Designing a minibinder against a Campylobacter TrbG/VirB9 protein

A tryptophan near the end of the target chain is the landmark of this site, with side chains from three binder strands gathered around it. The target is a TrbG/VirB9 family P-type conjugative transfer protein from Campylobacter, and the binder has 63 residues, forming four strands and a helix. All structures and outcomes here are computed, so treat them as plausible predictions that no measurement has confirmed.

Target sequence: MPSIVTAPLRLTDIALEPGEVIKDVQIGDSIRWAVSLSISGEEPYLISHIIVKPTDKNLQTTMNIMTNKRVYRLNLISEAKKFMPAVSFNYPNSIIKTLEDYKNQMKAKSEAKNFYKTKDDEIPSNIEKFRLWL

Starting binder: GSWELRVGNNIISAYPDGKDRVNVQIWLRQSEDPYDYTVVQFSEKKDPEALEKTIKEIIEVLQ

This is the structural model for those sequences.
Amino acid sequence: MPSIVTAPLRLTDIALEPGEVIKDVQIGDSIRWAVSLSISGEEPYLISHIIVKPTDKNLQTTMNIMTNKRVYRLNLISEAKKFMPAVSFNYPNSIIKTLEDYKNQMKAKSEAKNFYKTKDDEIPSNIEKFRLWL
Amino acid sequence: GSWELRVGNNIISAYPDGKDRVNVQIWLRQSEDPYDYTVVQFSEKKDPEALEKTIKEIIEVLQ
Repeated sequence: MPSIVTAPLRLTDIALEPGEVIKDVQIGDSIRWAVSLSISGEEPYLISHIIVKPTDKNLQTTMNIMTNKRVYRLNLISEAKKFMPAVSFNYPNSIIKTLEDYKNQMKAKSEAKNFYKTKDDEIPSNIEKFRLWL
Repeated sequence: GSWELRVGNNIISAYPDGKDRVNVQIWLRQSEDPYDYTVVQFSEKKDPEALEKTIKEIIEVLQ
């Protein structure tokens, strides 16, 4: 499971879907991790934010976010300098259409800015691992 | 436990959602910054054949 990467003295802003309302936030290490809640936008499309910062580098914890729609189970890590300033979580009606739109957007950016690609994992062997994991 | 697969700059991740469901997250890289992601996700019943088909479709689009 990919981790949300944070850093000391920096904020990581976790944004939820418009209209998704936070009911509760639980964090495994409430001493070394500061959590605050905020809201942006206008009704009925208010965006809930969970803003997180660690006290130090090389920490790890988990966080649960209970909303009117679902539960998020997140892994948080801290590093010295690099961090994710913003992460948004979305539940689209169509996953395939959302991915197609994303690819079209990234193709346009790549042509304009020489956007690079990284090497894929070995797909056939990882599908077999998925079957076994199930 | 969990499962993940890298497809280019993107990551597909799966983890249990209770005893009979699976959460699937797709971490979509937004820029050259390796920490710039948007996450789309869904939950489905643990049906190996249907989930494998869905995962293969996701891989195909992201490639």

Each round makes substitutions in the binder, working from the best design so far and being compared with it.

Round 1. Asn9Gly leaves predicted binding about unchanged. This loop asparagine hydrogen bonds to target Thr118 and the backbone of Tyr116. Glycine loses the Tyr116 bond but reaches Thr118 through its own backbone, while binder Arg29 meets Tyr116, which may compensate. Asn9 stays.

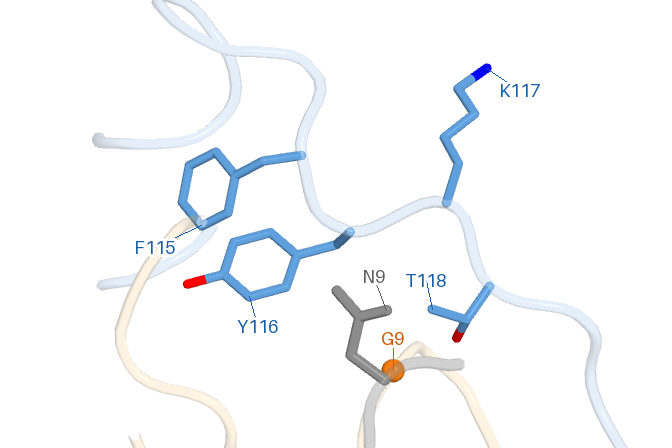
Asn9Gly beside target Tyr116 and Thr118, with the old side chain gray, the new residue orange and target residues blue. Only one of the repeated predictions is pictured each time, with dashes for its possible hydrogen bonds; the discussion ignores those that don't recur across predictions.

Round 2. Leu28Gln with Thr38Ser has a roughly neutral predicted effect and is not kept. On strand 3, glutamine retains leucine's contact with target Tyr102 but loses Leu99. On strand 4, serine hydrogen bonds to target Asn90, where threonine had no consistent partner. Gains and losses may cancel.

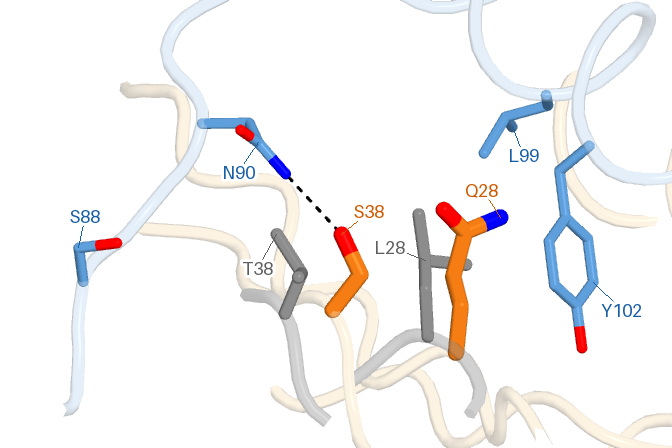
Leu28Gln and Thr38Ser with target Ser88, Asn90, Leu99 and Tyr102.

Round 3. With Asn9Asp and Val39Ala, computed binding goes down. Aspartate bonds to the backbone of target Thr118 but not Tyr116. On strand 4, valine lies against target Phe89 and pairs its backbone with Ser88 and Asn90, whereas alanine meets Met84 and pairs with Ala86 and Ser88. The strand appears to slip, though neither substitution is tested alone.

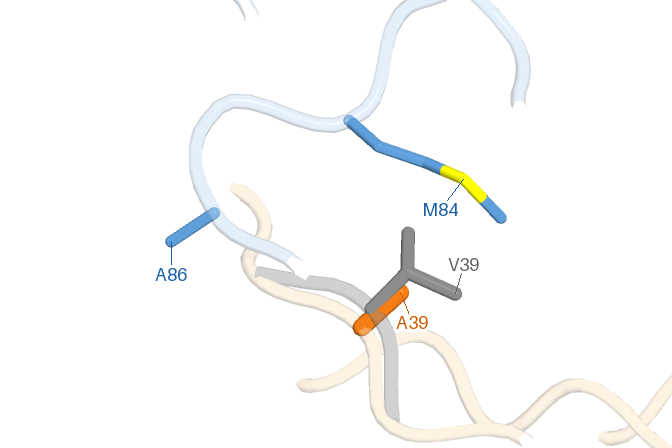
Val39Ala near target Met84 and Ala86, with the old binder overlaid on the new pose.

Round 4. Gln30Met with Phe42Met is favored by the calculation. Loop residue 30 trades a backbone hydrogen bond to target Lys109 for contact with Tyr102. Residue 42, on strand 4, still touches target Ile95, now joined by binder Ile26 and Val40. Flexible, nonpolar methionines may fit this helical surface better, but their contributions cannot be separated. Both are carried forward.

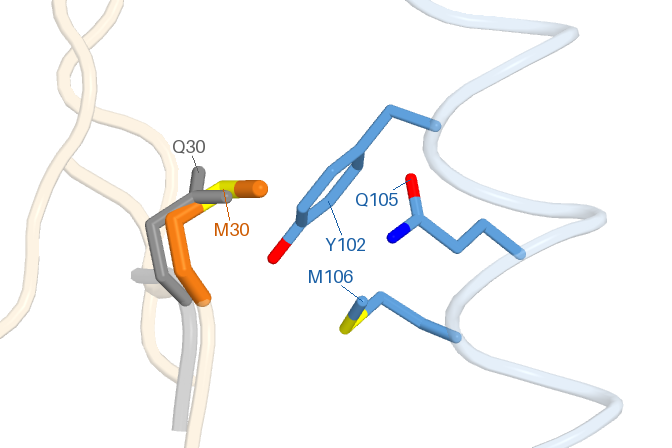
Gln30Met alongside target Tyr102, Gln105 and Met106.

Round 5. Tyr35Asp with Met42Phe sharply reduces predicted binding. The loop tyrosine rests against target Val5, Lys82, Phe83 and Met84 and hydrogen bonds to Glu79; aspartate maintains none of this. Residue 42 contacts target Ile95 either way. Losing the ring is a plausible cost, but the return to phenylalanine may also contribute.

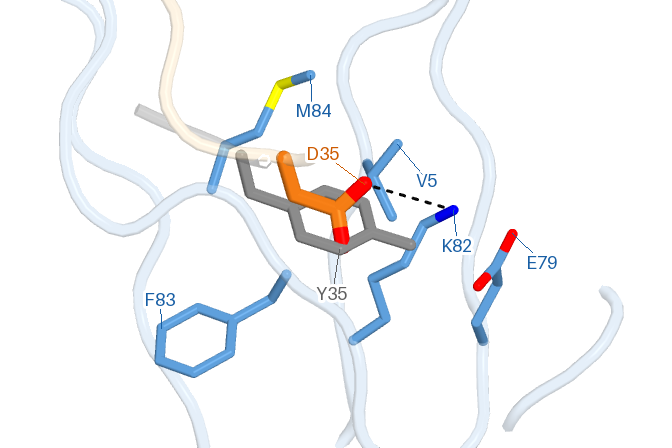
Tyr35Asp among target Val5, Glu79, Lys82, Phe83 and Met84.

Round 6. For Val39Leu, the predicted effect is strongly negative. Leucine still touches target Phe89 and pairs with Asn90, but the backbone pairing with Ser88 disappears. Valine's beta-branched shape suits strands, and since pairing also changes in the alanine variant, this position probably needs a close fit as well as hydrophobicity.

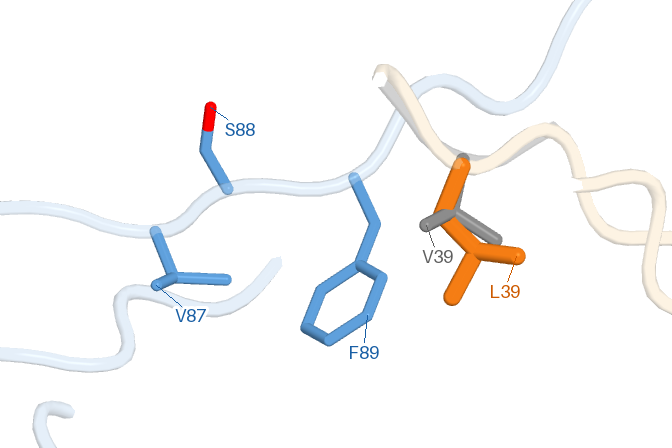
Val39Leu beside target Val87, Ser88 and Phe89.

Round 7. Computed binding holds about level with Glu32Asp and Gln63Glu, and neither is kept. The shorter loop acid still meets target Phe115. At the binder's end, glutamate keeps the backbone bond to target Lys103 and adds contact with Ile123, perhaps offset by the like charge of nearby Asp120.

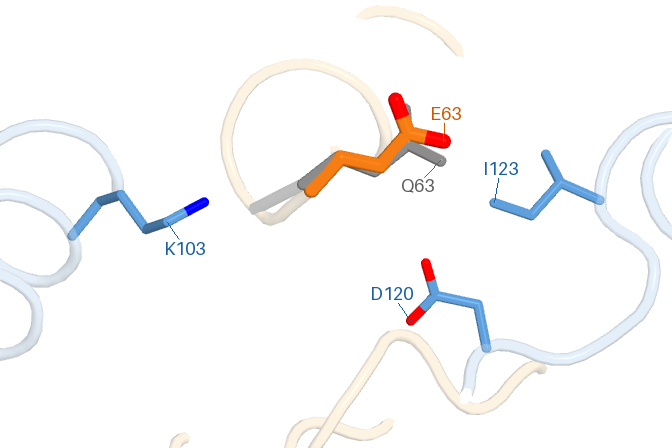
Gln63Glu with target Lys103, Asp120 and Ile123.

Round 8. The calculation disfavors Arg6Gln with Gln25Leu. On strand 1, residue 6 loses its backbone bonds to target Asp121, and binder Leu5 and Gly8 release Asp121 and Asp120, respectively. Residue 25, on strand 3, only grazes the target before and after. Loosening of this target loop may explain the result, without showing which substitution causes it.

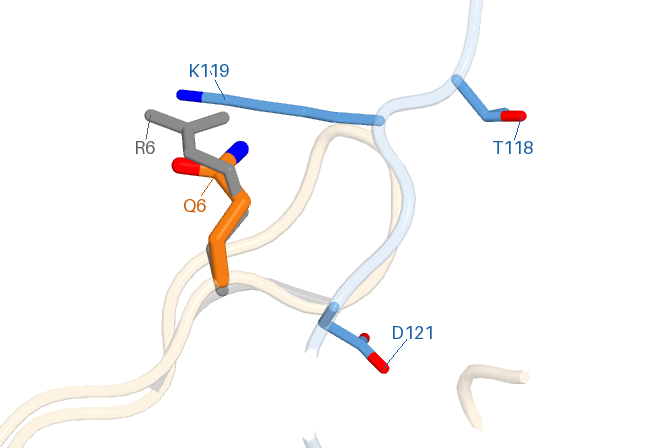
Arg6Gln near target Thr118, Lys119 and Asp121.

Round 9. Asn10Gly with Thr38Ser sends computed binding far down. On strand 2, asparagine both leans against target Tyr102 and hydrogen bonds to it; glycine does neither. Binder Leu5 and Arg6 also lose target Asp121, while residue 38 remains marginal. Thr38Ser was tolerated in round 2, so glycine is the likelier cause, although that background differed.

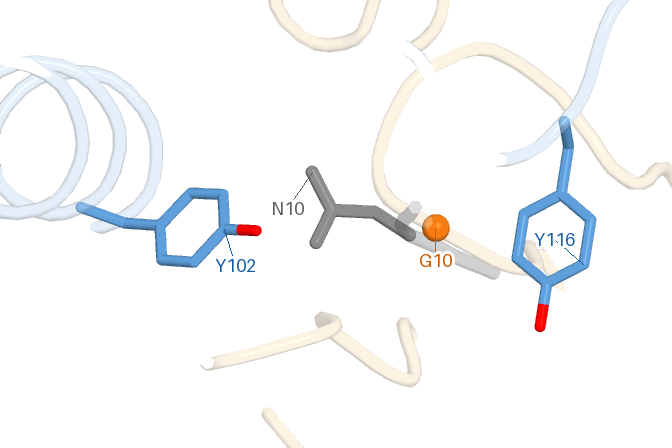
Asn10Gly with target Tyr102 and Tyr116.

Round 10. Predicted binding is essentially unchanged by Ser13Ala. On strand 2, serine only brushes target Met1 and Pro2, while alanine settles against Pro2. The hydroxyl seems dispensable here, but the small nonpolar contact brings no clear gain, and Ser13 stays.

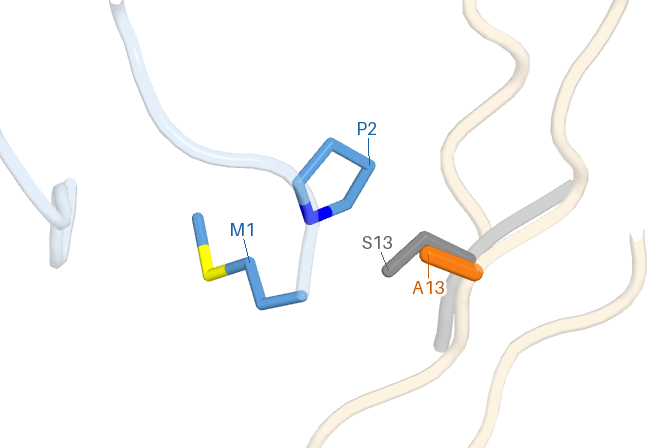
Ser13Ala next to target Met1 and Pro2.

Round 11. Arg29Leu has a negative predicted effect. This strand 3 position keeps its backbone bond to target Tyr102. Elsewhere, binder Gln63 loses its bond to target Lys103, and binder Leu62 gains contact with Leu99. These changes do not clearly explain the result.

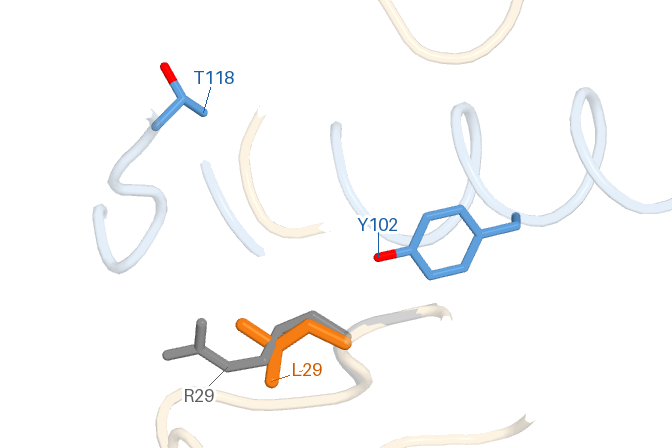
Arg29Leu with target Tyr102 and Thr118.

Round 12. With Arg6Gln and Tyr35Asn, predicted binding is reduced. This time Gln6 preserves the backbone bonds to target Asp121. Asn35 only skims the Val5, Lys82 and Met84 patch that tyrosine covered, and binder Val39 unpairs from target Ser88. This again suggests that the ring matters, though Arg6Gln may share the cost.

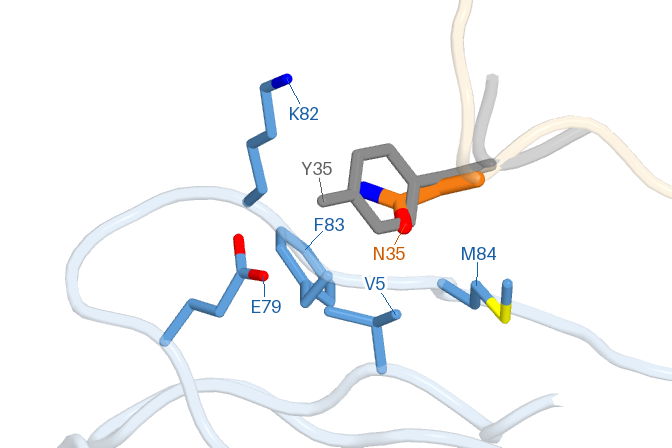
Tyr35Asn among target Val5, Glu79, Lys82, Phe83 and Met84.

Round 13. Val40Pro improves predicted binding. On strand 4, proline keeps valine's contact with target Pro92 and exchanges Ile95 for Thr98. Binder Glu4, Ser13 and Gln25 gain contacts at the target's N-terminus, while Tyr35 loses target Val5 and Glu79. Proline often disrupts strands, but here its neighbors supply the backbone pairing, so its rigid ring may help position them. It joins the best design so far.

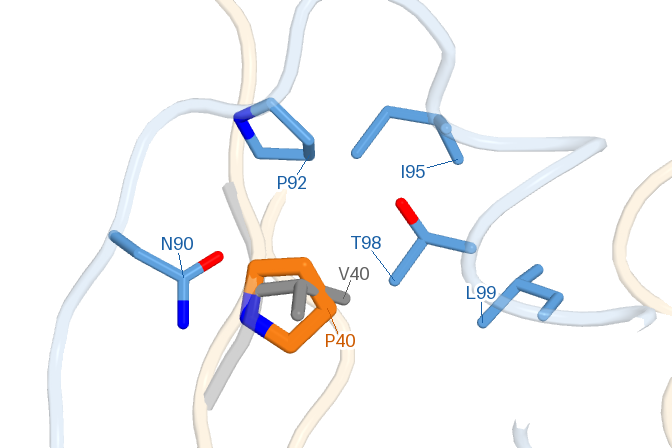
Val40Pro with target Asn90, Pro92, Ile95 and Thr98.

Round 14. Gln41Leu with Pro48Ala is heavily disfavored by the calculation. On strand 4, leucine keeps the pairing with target Asn90 and touches Tyr72, Phe89 and Tyr91, but cannot make glutamine's hydrogen bond to Tyr91. In the helix, alanine gives up proline's contact with target Leu134. The binder shifts position, and either substitution could be responsible.

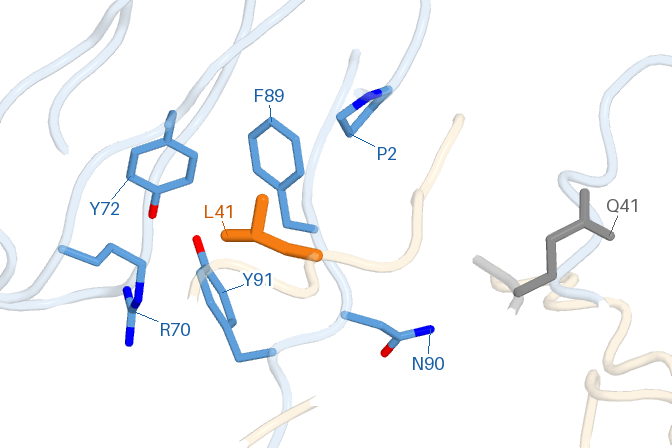
Gln41Leu near target Tyr72, Phe89, Asn90 and Tyr91, with the old binder overlaid on the new pose.

Round 15. Glu4Lys with Glu32Val makes little difference to computed binding and is not kept. On strand 1, lysine gives up glutamate's contacts with target Met1 and Pro2, while valine preserves the loop contact with Phe115. Neither acid appears essential.

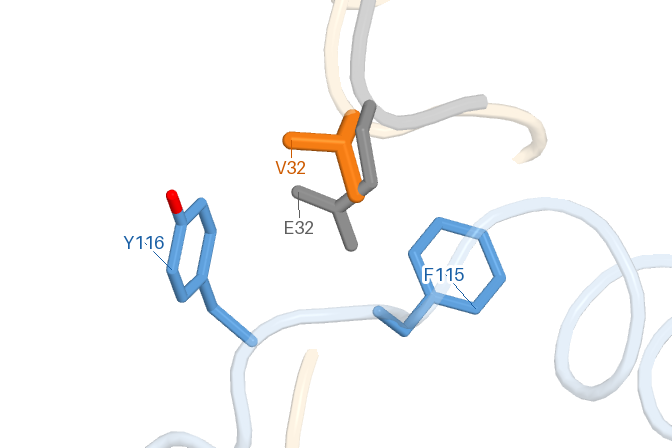
Glu32Val beside target Phe115 and Tyr116.

Round 16. Gln41Asp greatly reduces predicted binding. Aspartate loses both the backbone pairing with target Asn90 and the contacts with Tyr91, leaving only a glancing touch on Ile95. Binder Tyr37 now pairs with Asn90, suggesting a slipped strand. A short, charged side chain probably cannot replace glutamine's reach and hydrogen bonding.

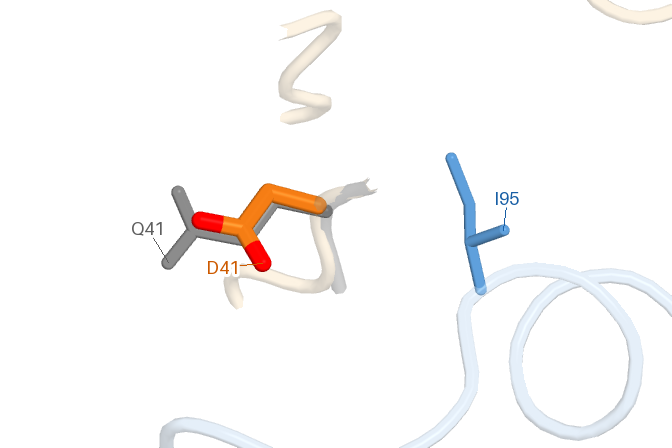
Gln41Asp near target Ile95, with the old binder overlaid on the new pose.

The best design overall comes from round 13 and carries Gln30Met, Val40Pro and Phe42Met. Its predicted binding is greatly improved over the start, and its interface is modelled with confidence.

Final binder: GSWELRVGNNIISAYPDGKDRVNVQIWLRMSEDPYDYTVPQMSEKKDPEALEKTIKEIIEVLQ

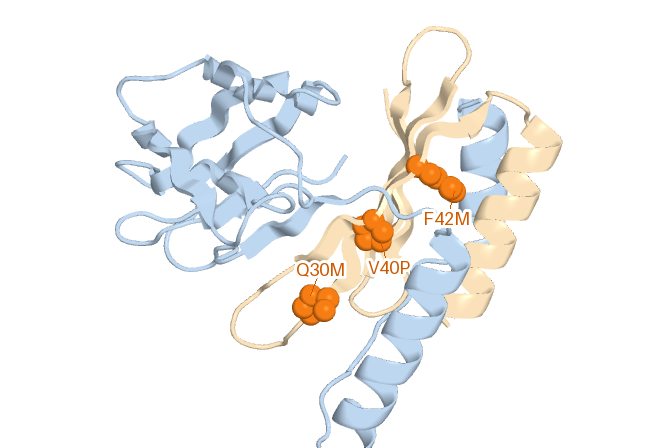
The final complex, with the target pale blue, the binder pale orange and the side chains from Gln30Met, Val40Pro and Phe42Met as orange spheres.

The predictions favor a binder whose fourth strand stays paired with the target from Ala86 to Asn90. Single substitutions give the clearest preferences: a compact, branched valine at 39, proline at 40, glutamine at 41 to reach target Tyr91, and, on strand 3, arginine over leucine at 29. Paired substitutions more tentatively support methionines at 30 and 42, an aromatic ring at 35, asparagine at 10 against target Tyr102, and a backbone at 6 that stays bonded to target Asp121.

Binder Trp3, Ala14, Pro16 and Val22 surround the landmark Trp133, and binder Leu51, Ile55, Ile58 and Ile59 present a nonpolar face to the target's helices, although none of these is varied. Binder positions 4, 13 and 32 look tolerant. The calculations argue against changes that disturb the strand pairing, strip the ring from 35 or remove the hydrogen bonds at 10 and 41, even when new contacts appear in exchange.